Scientist: The target is a DUF3010 domain-containing protein from Gammaproteobacteria: MKICAVELRSNEAVICLLSKSNGLFDIPECRAQKFIMQDSLNNEEMKKFQQTFQKLLNDYNVDRVVIRTRETRGKFAGSAVGFKLEAALQLIDGVEVDFMTNQEIKERLKRNPLGIEFRATGLRQFQEAAFMTGYAYLSK

The starting nanobody, numbered sequentially along its chain, is: QVQLVESGGGLVQPRGSLRLSCAASGFTFSNYYMSWYRQAPGKEREMVSTISSSGGRINYSDSVKGRFTISRDNAKNTVYLHMNSLKPEDTAVYYCNALLNPDLPWGQGTQVTVSS

Colleague: Every structure here is predicted, and every effect is computed from those predictions rather than measured.

Scientist: The first trial is N31→D + G56→D + N101→W + L104→F. What happens?

Colleague: Binder N101 rests against target L24 and F25 and hydrogen-bonds to the F25 backbone, while binder L104 touches L24. Binder N31 and G56 only graze target D26 and E29, respectively. The variant ranks far lower, with no reliable binding pose. Tryptophan may disrupt the backbone bond, and the aspartates may repel the target's acidic residues.

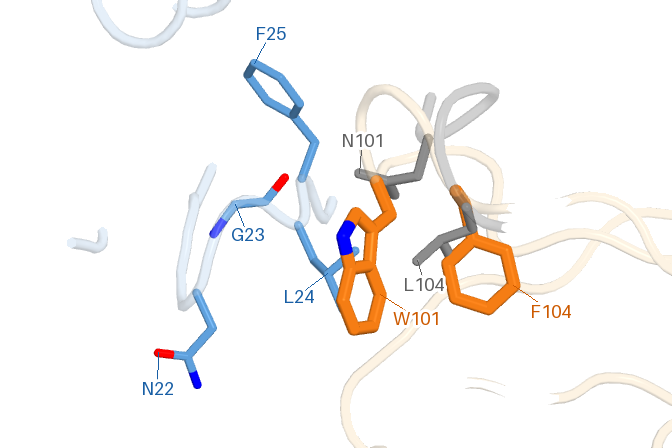
N101→W + L104→F laid onto the parent's pose, with old side chains gray, new ones orange, and target N22, G23, L24 and F25 blue. Here and below, any dashes link polar atoms that lie close in one sampled model; the text counts only contacts that most of the models share.

Scientist: What about S52→I + G56→H, in CDR2?

Colleague: Binder S52 hydrogen-bonds to target E29, which G56 brushes. This pair ranks far below the parent sequence, and its placement is uncertain. Isoleucine has no hydroxyl to offer the glutamate, a plausible cost, though histidine may contribute.

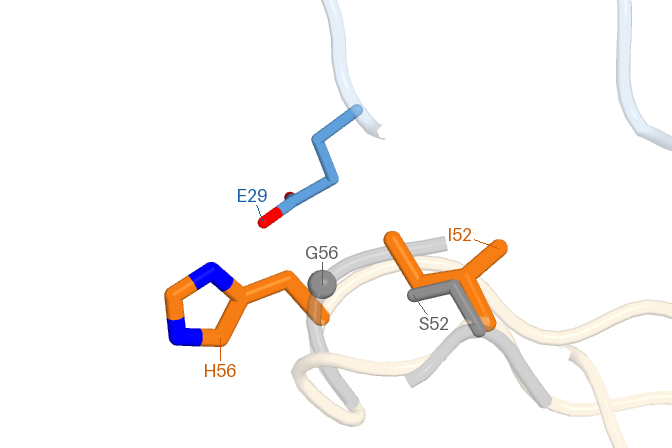
S52→I + G56→H beside target E29.

Scientist: And L100→F + N101→V, in CDR3?

Colleague: Binder L100 sits among target F25, I27, I116 and F131, next to N101 and its backbone bond. The design ranks much lower, without a convincing pose. Phenylalanine may fit that hydrophobic patch poorly, and valine's side chain cannot hydrogen-bond.

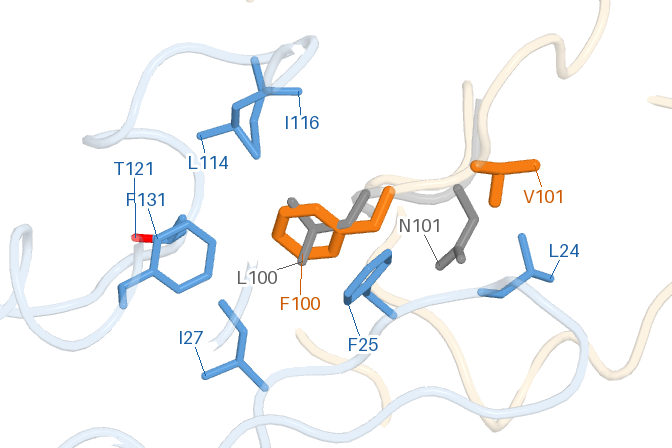
L100→F + N101→V with target L24, F25, I27, I116 and F131.

Scientist: How does Y33→S fare?

Colleague: In CDR1, binder Y33 leans on target I27, hydrogen-bonds to the target T121 backbone, and bonds through its own backbone to target D26. Serine ranks far higher and enters the parent sequence. It keeps the backbone bond to D26 and adds a side-chain bond, while binder R57 now meets target I27 and bonds to its backbone. The small hydroxyl side chain probably suits the aspartate and leaves room for the arginine.

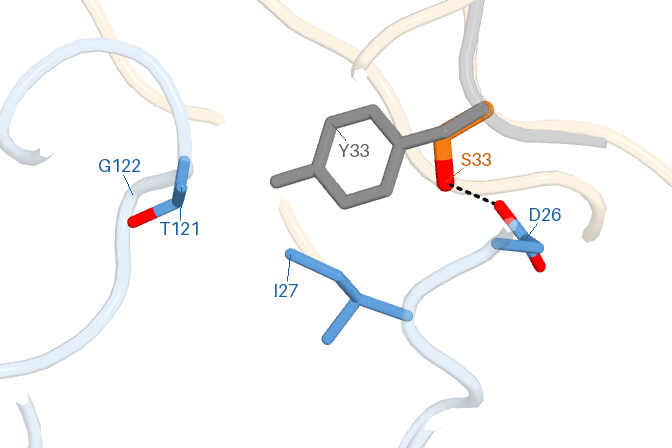
Y33→S with target D26, I27, T121 and G122.

Scientist: What comes of Y32→M + S54→Y + N59→Q + P102→T?

Colleague: Binder Y32 lies against target L24, F25 and D26 and bonds to the S21 backbone. Binder S54 bonds to target E29, N59 touches target G122, and P102 skims target L114 and G115. The combination ranks higher and is carried forward. M32 retains only the L24 and D26 contacts, but Y54 lies against E29, and the backbones of binder Y54 and G55 bond to it. Q59 bonds to the target R119 backbone. These CDR2 gains may explain the rise, though no replacement is isolated.

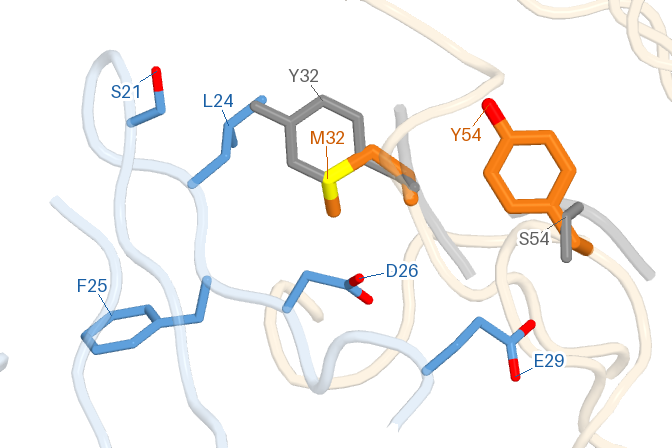
Y32→M + S54→Y with target S21, L24, F25, D26 and E29.

Scientist: Where does T50→Y + Q59→T + N101→L + T102→S land?

Colleague: Binder T50, Q59 and N101 bond to the target backbone at A120, R119 and F25, respectively, while T102 grazes target G115 and I116. It ranks far lower, and no dependable complex emerges. Losing polar groups positioned to meet the target backbone is a likely cause.

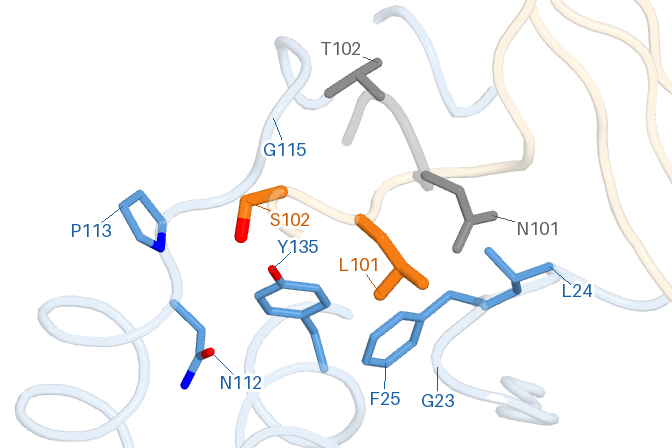
N101→L + T102→S near target L24, F25, P113 and G115.

Scientist: What does G56→R + T102→L do?

Colleague: Binder G56 now bonds through its backbone to target E29, and T102 still has little contact. The pair ranks higher and joins the parent sequence. R56 keeps that bond and adds a salt bridge to E29, while L102 settles against target I116, although binder Y54 loses its packing on E29. Charge pairing, added hydrophobic contact or both could account for the gain.

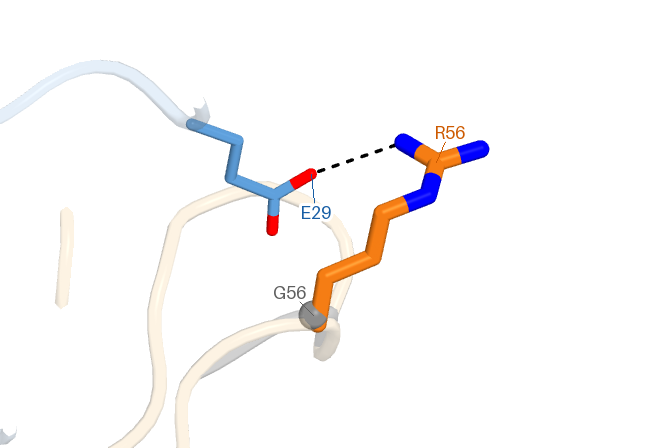
G56→R beside target E29.

Scientist: How about F27→T + S33→A + T50→V + R57→K?

Colleague: Binder F27 touches target L24, S33 bonds to target D26, and T50 to the target A120 backbone. Binder R57 bonds to the target backbone at I27 and T121 and lies along G122 and L123. The result ranks much lower, with its pose unresolved. Alanine and valine remove hydroxyls, and lysine lacks arginine's broad bonding group, so even modest changes may undo this network.

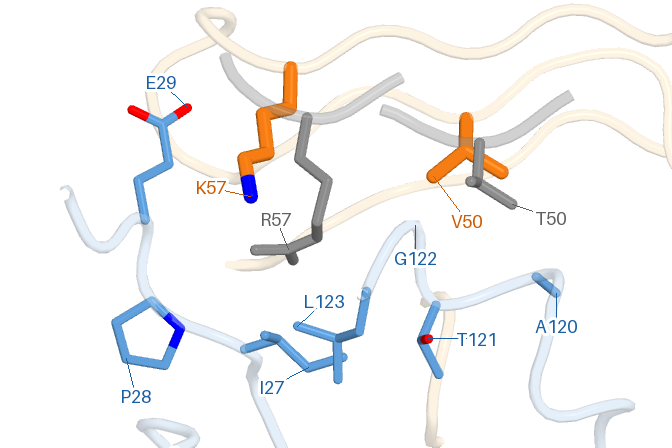
R57→K + T50→V with target I27, A120, T121, G122 and L123.

Scientist: And S33→N + S52→T + S53→D + L100→I?

Colleague: Binder S33 and S52 bond to target D26 and E29, respectively, S53 brushes both, and L100 occupies the hydrophobic patch. This set ranks far lower and cannot be placed reliably. An aspartate near two acidic residues may be repelled, but any of the replacements could be responsible.

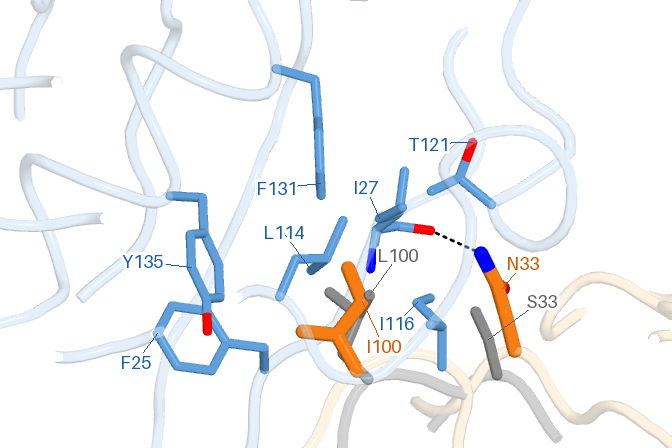
L100→I + S33→N with target F25, I27, I116, T121 and F131.

Scientist: What happens with L100→P alone?

Colleague: The leucine contacts target F25, D26, I27, I116 and F131. Proline ranks far lower, leaving no trustworthy pose. It reaches less far and constrains the backbone, so it probably underfills the patch or distorts CDR3.

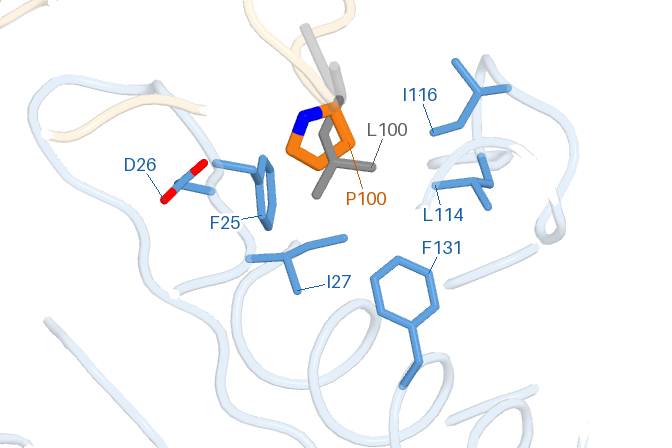
L100→P among target F25, D26, I27, I116 and F131.

Scientist: And S33→V?

Colleague: The serine holds target D26 through both backbone and side chain. With valine, the design ranks much lower. V33 keeps the backbone bond and touches target I27, but the hydroxyl bond is gone, as are the bonds from binder Y54 to target E29 and binder Q59 to target R119. Hydrophobic contact here seems a poor substitute for bonding to D26.

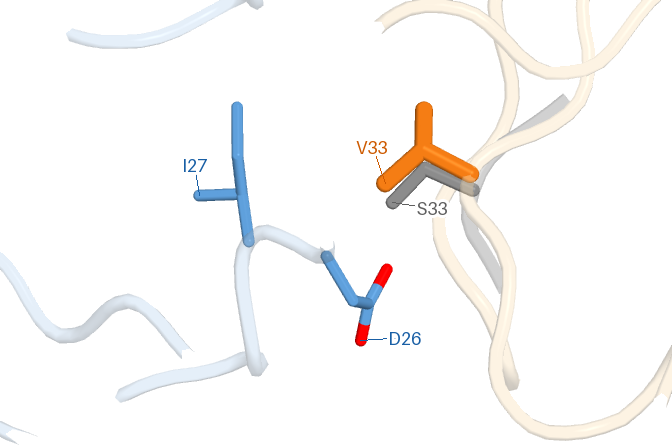
S33→V beside target D26 and I27.

Scientist: What is the effect of G55→Q?

Colleague: The glycine's backbone bonds to target E29. Glutamine ranks lower. That bond survives, and binder Y54 and L99 gain packing on target E29 and A120, but binder Q59 loses its bond to target R119. The loop may prefer glycine's flexibility, though the contacts give no clear explanation.

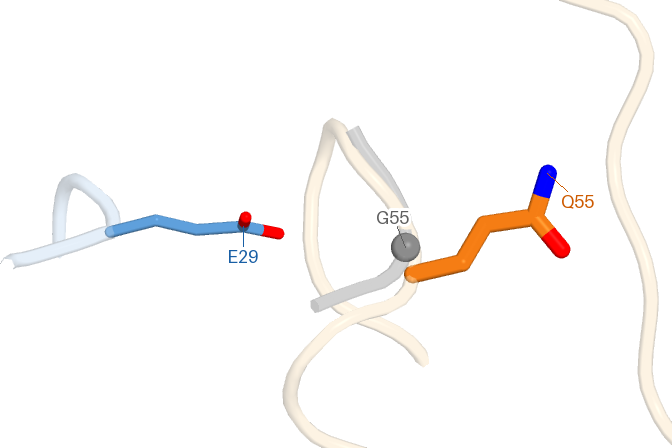
G55→Q beside target E29.

Scientist: How does R57→Y + L100→Y compare?

Colleague: Binder R57 bridges the target backbone at I27 and T121, and L100 sits in the hydrophobic patch. The pair ranks far below the parent sequence, with no credible placement. Tyrosine may fail to reproduce the bridge, crowd the patch, or both.

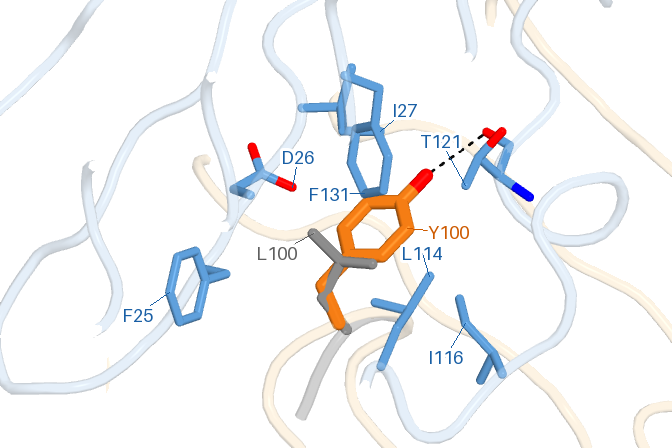
L100→Y among target F25, I27, I116, T121 and F131.

Scientist: What about Y54→Q + R57→I + Q59→E + L100→F?

Colleague: Besides that bridge and patch, this involves binder Y54's backbone bond to target E29 and binder Q59's bond to target R119. It ranks far lower, and the binding geometry is uncertain. Isoleucine cannot make arginine's side-chain bonds, and phenylalanine may be too bulky, but their effects cannot be separated from the rest.

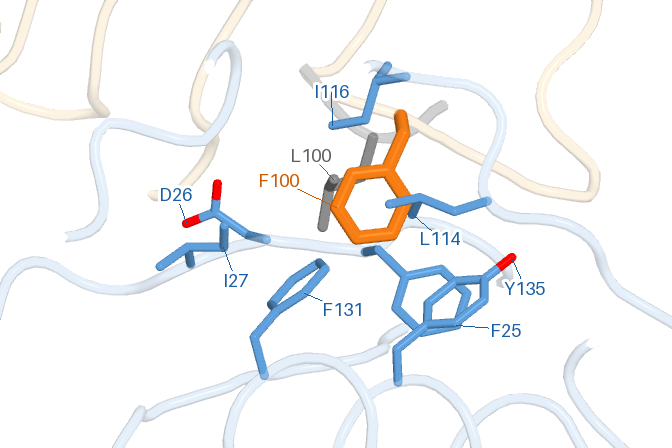
L100→F among target F25, I27, I116, F131 and Y135.

Scientist: What does S33→K give?

Colleague: The serine's hydroxyl bonds to target D26. Lysine ranks much lower and yields no reliable complex. Although its charge complements aspartate, its long chain probably cannot reproduce the close fit, and it may sit uncomfortably near binder R57.

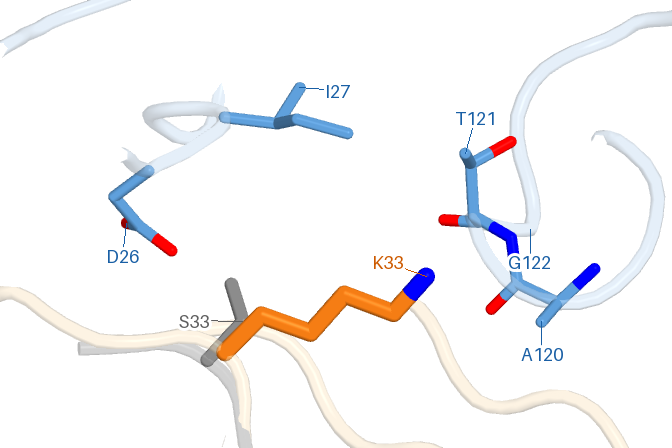
S33→K laid onto the parent's pose, with target D26, I27, A120, T121 and G122.

Scientist: And N31→D + S53→D + L99→Y + L100→I?

Colleague: Binder N31 and S53 lie at the fringe of target D26, with S53 also near E29, while binder L99 touches target I116 alongside L100. This variant ranks far lower, without a settled pose. Charge repulsion and disturbed hydrophobic packing are both plausible.

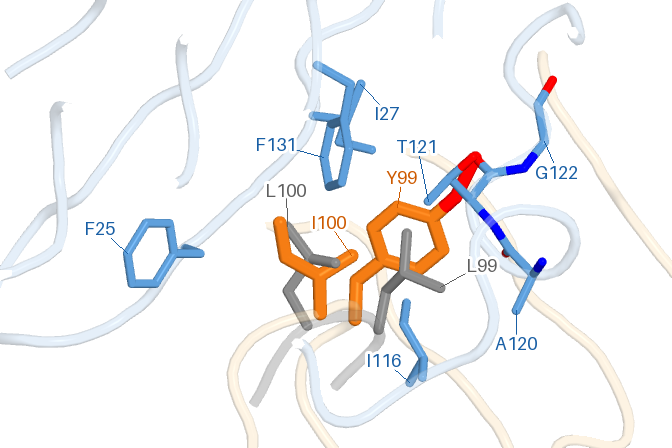
L100→I + L99→Y with target F25, I27, I116, A120 and F131.

Scientist: How does S33→R + N101→H turn out?

Colleague: Binder S33 and N101 bond to neighboring target residues, D26 and F25. Replacing both ranks far lower, and the nanobody's position is unclear. The larger side chains may prevent a close approach to that strand.

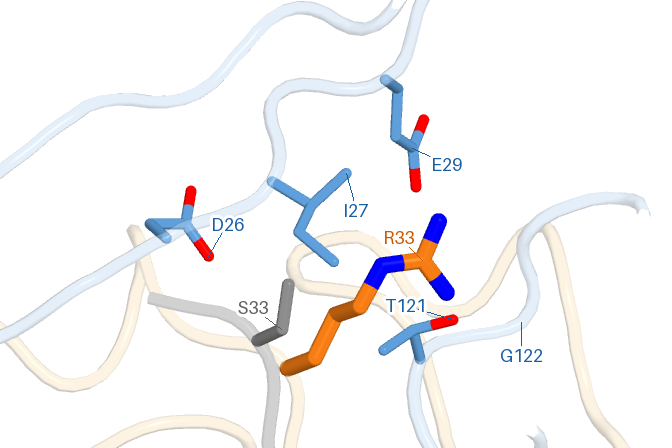
S33→R with target D26, I27, E29, T121 and G122.

Scientist: What about L100→I by itself?

Colleague: Leucine spans target F25, D26, I27, I116 and F131. Its isomer ranks far lower. I100 still meets F25, I27 and F131 but loses D26 and I116, while binder L99 picks up target A120. Branching nearer the backbone apparently spoils the fit, suggesting that shape matters here beyond hydrophobicity.

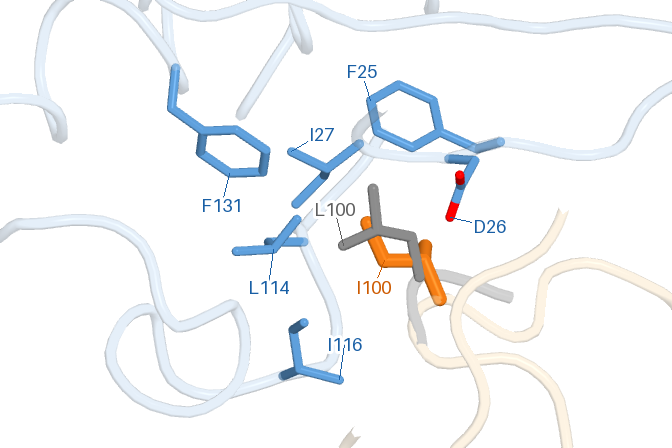
L100→I among target F25, D26, I27, I116 and F131.

Scientist: Which design is best overall?

Colleague: The one carrying Y32→M + Y33→S + S54→Y + G56→R + N59→Q + P102→L. It ranks far higher than the start and has a confidently predicted interface: QVQLVESGGGLVQPRGSLRLSCAASGFTFSNMSMSWYRQAPGKEREMVSTISSYGRRIQYSDSVKGRFTISRDNAKNTVYLHMNSLKPEDTAVYYCNALLNLDLPWGQGTQVTVSS

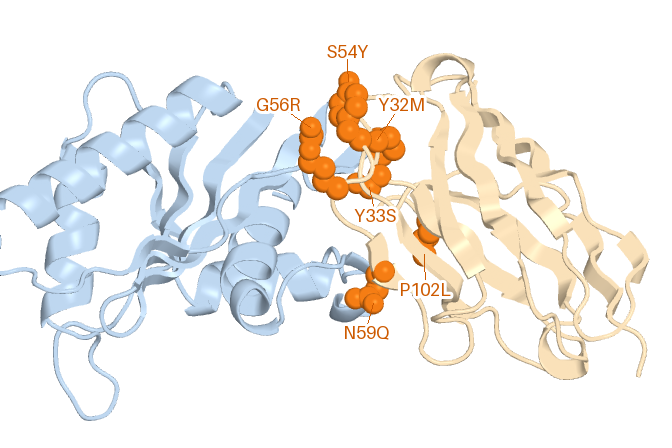
The final complex, with the target pale blue, the binder pale orange and side chains that differ from the start as orange spheres.

Scientist: So what does this target want from a binder?

Colleague: The predictions favor serine at binder position 33, bonding to target D26, and leucine at 100, fitting among target F25, I27, I116 and F131. Single replacements support both, as well as glycine at 55.

The remaining preferences rest on contacts and combined replacements, so they are less certain. Target E29 is met by binder S52, the backbone of positions 54 to 56, and a positive side chain at 56. Binder T50, R57, Q59 and N101 supply polar groups to the target backbone. Hydrophobic side chains at binder 27, 32 and 104 cover target L24, and leucines at 99 and 102 cover target I116.

The predictions disfavor bulky or nonpolar residues at 33, and proline or isoleucine at 100. More tentatively, they argue against aromatic rings at 100, acidic residues facing target D26 and E29, and removing the side chains that bond to the target backbone.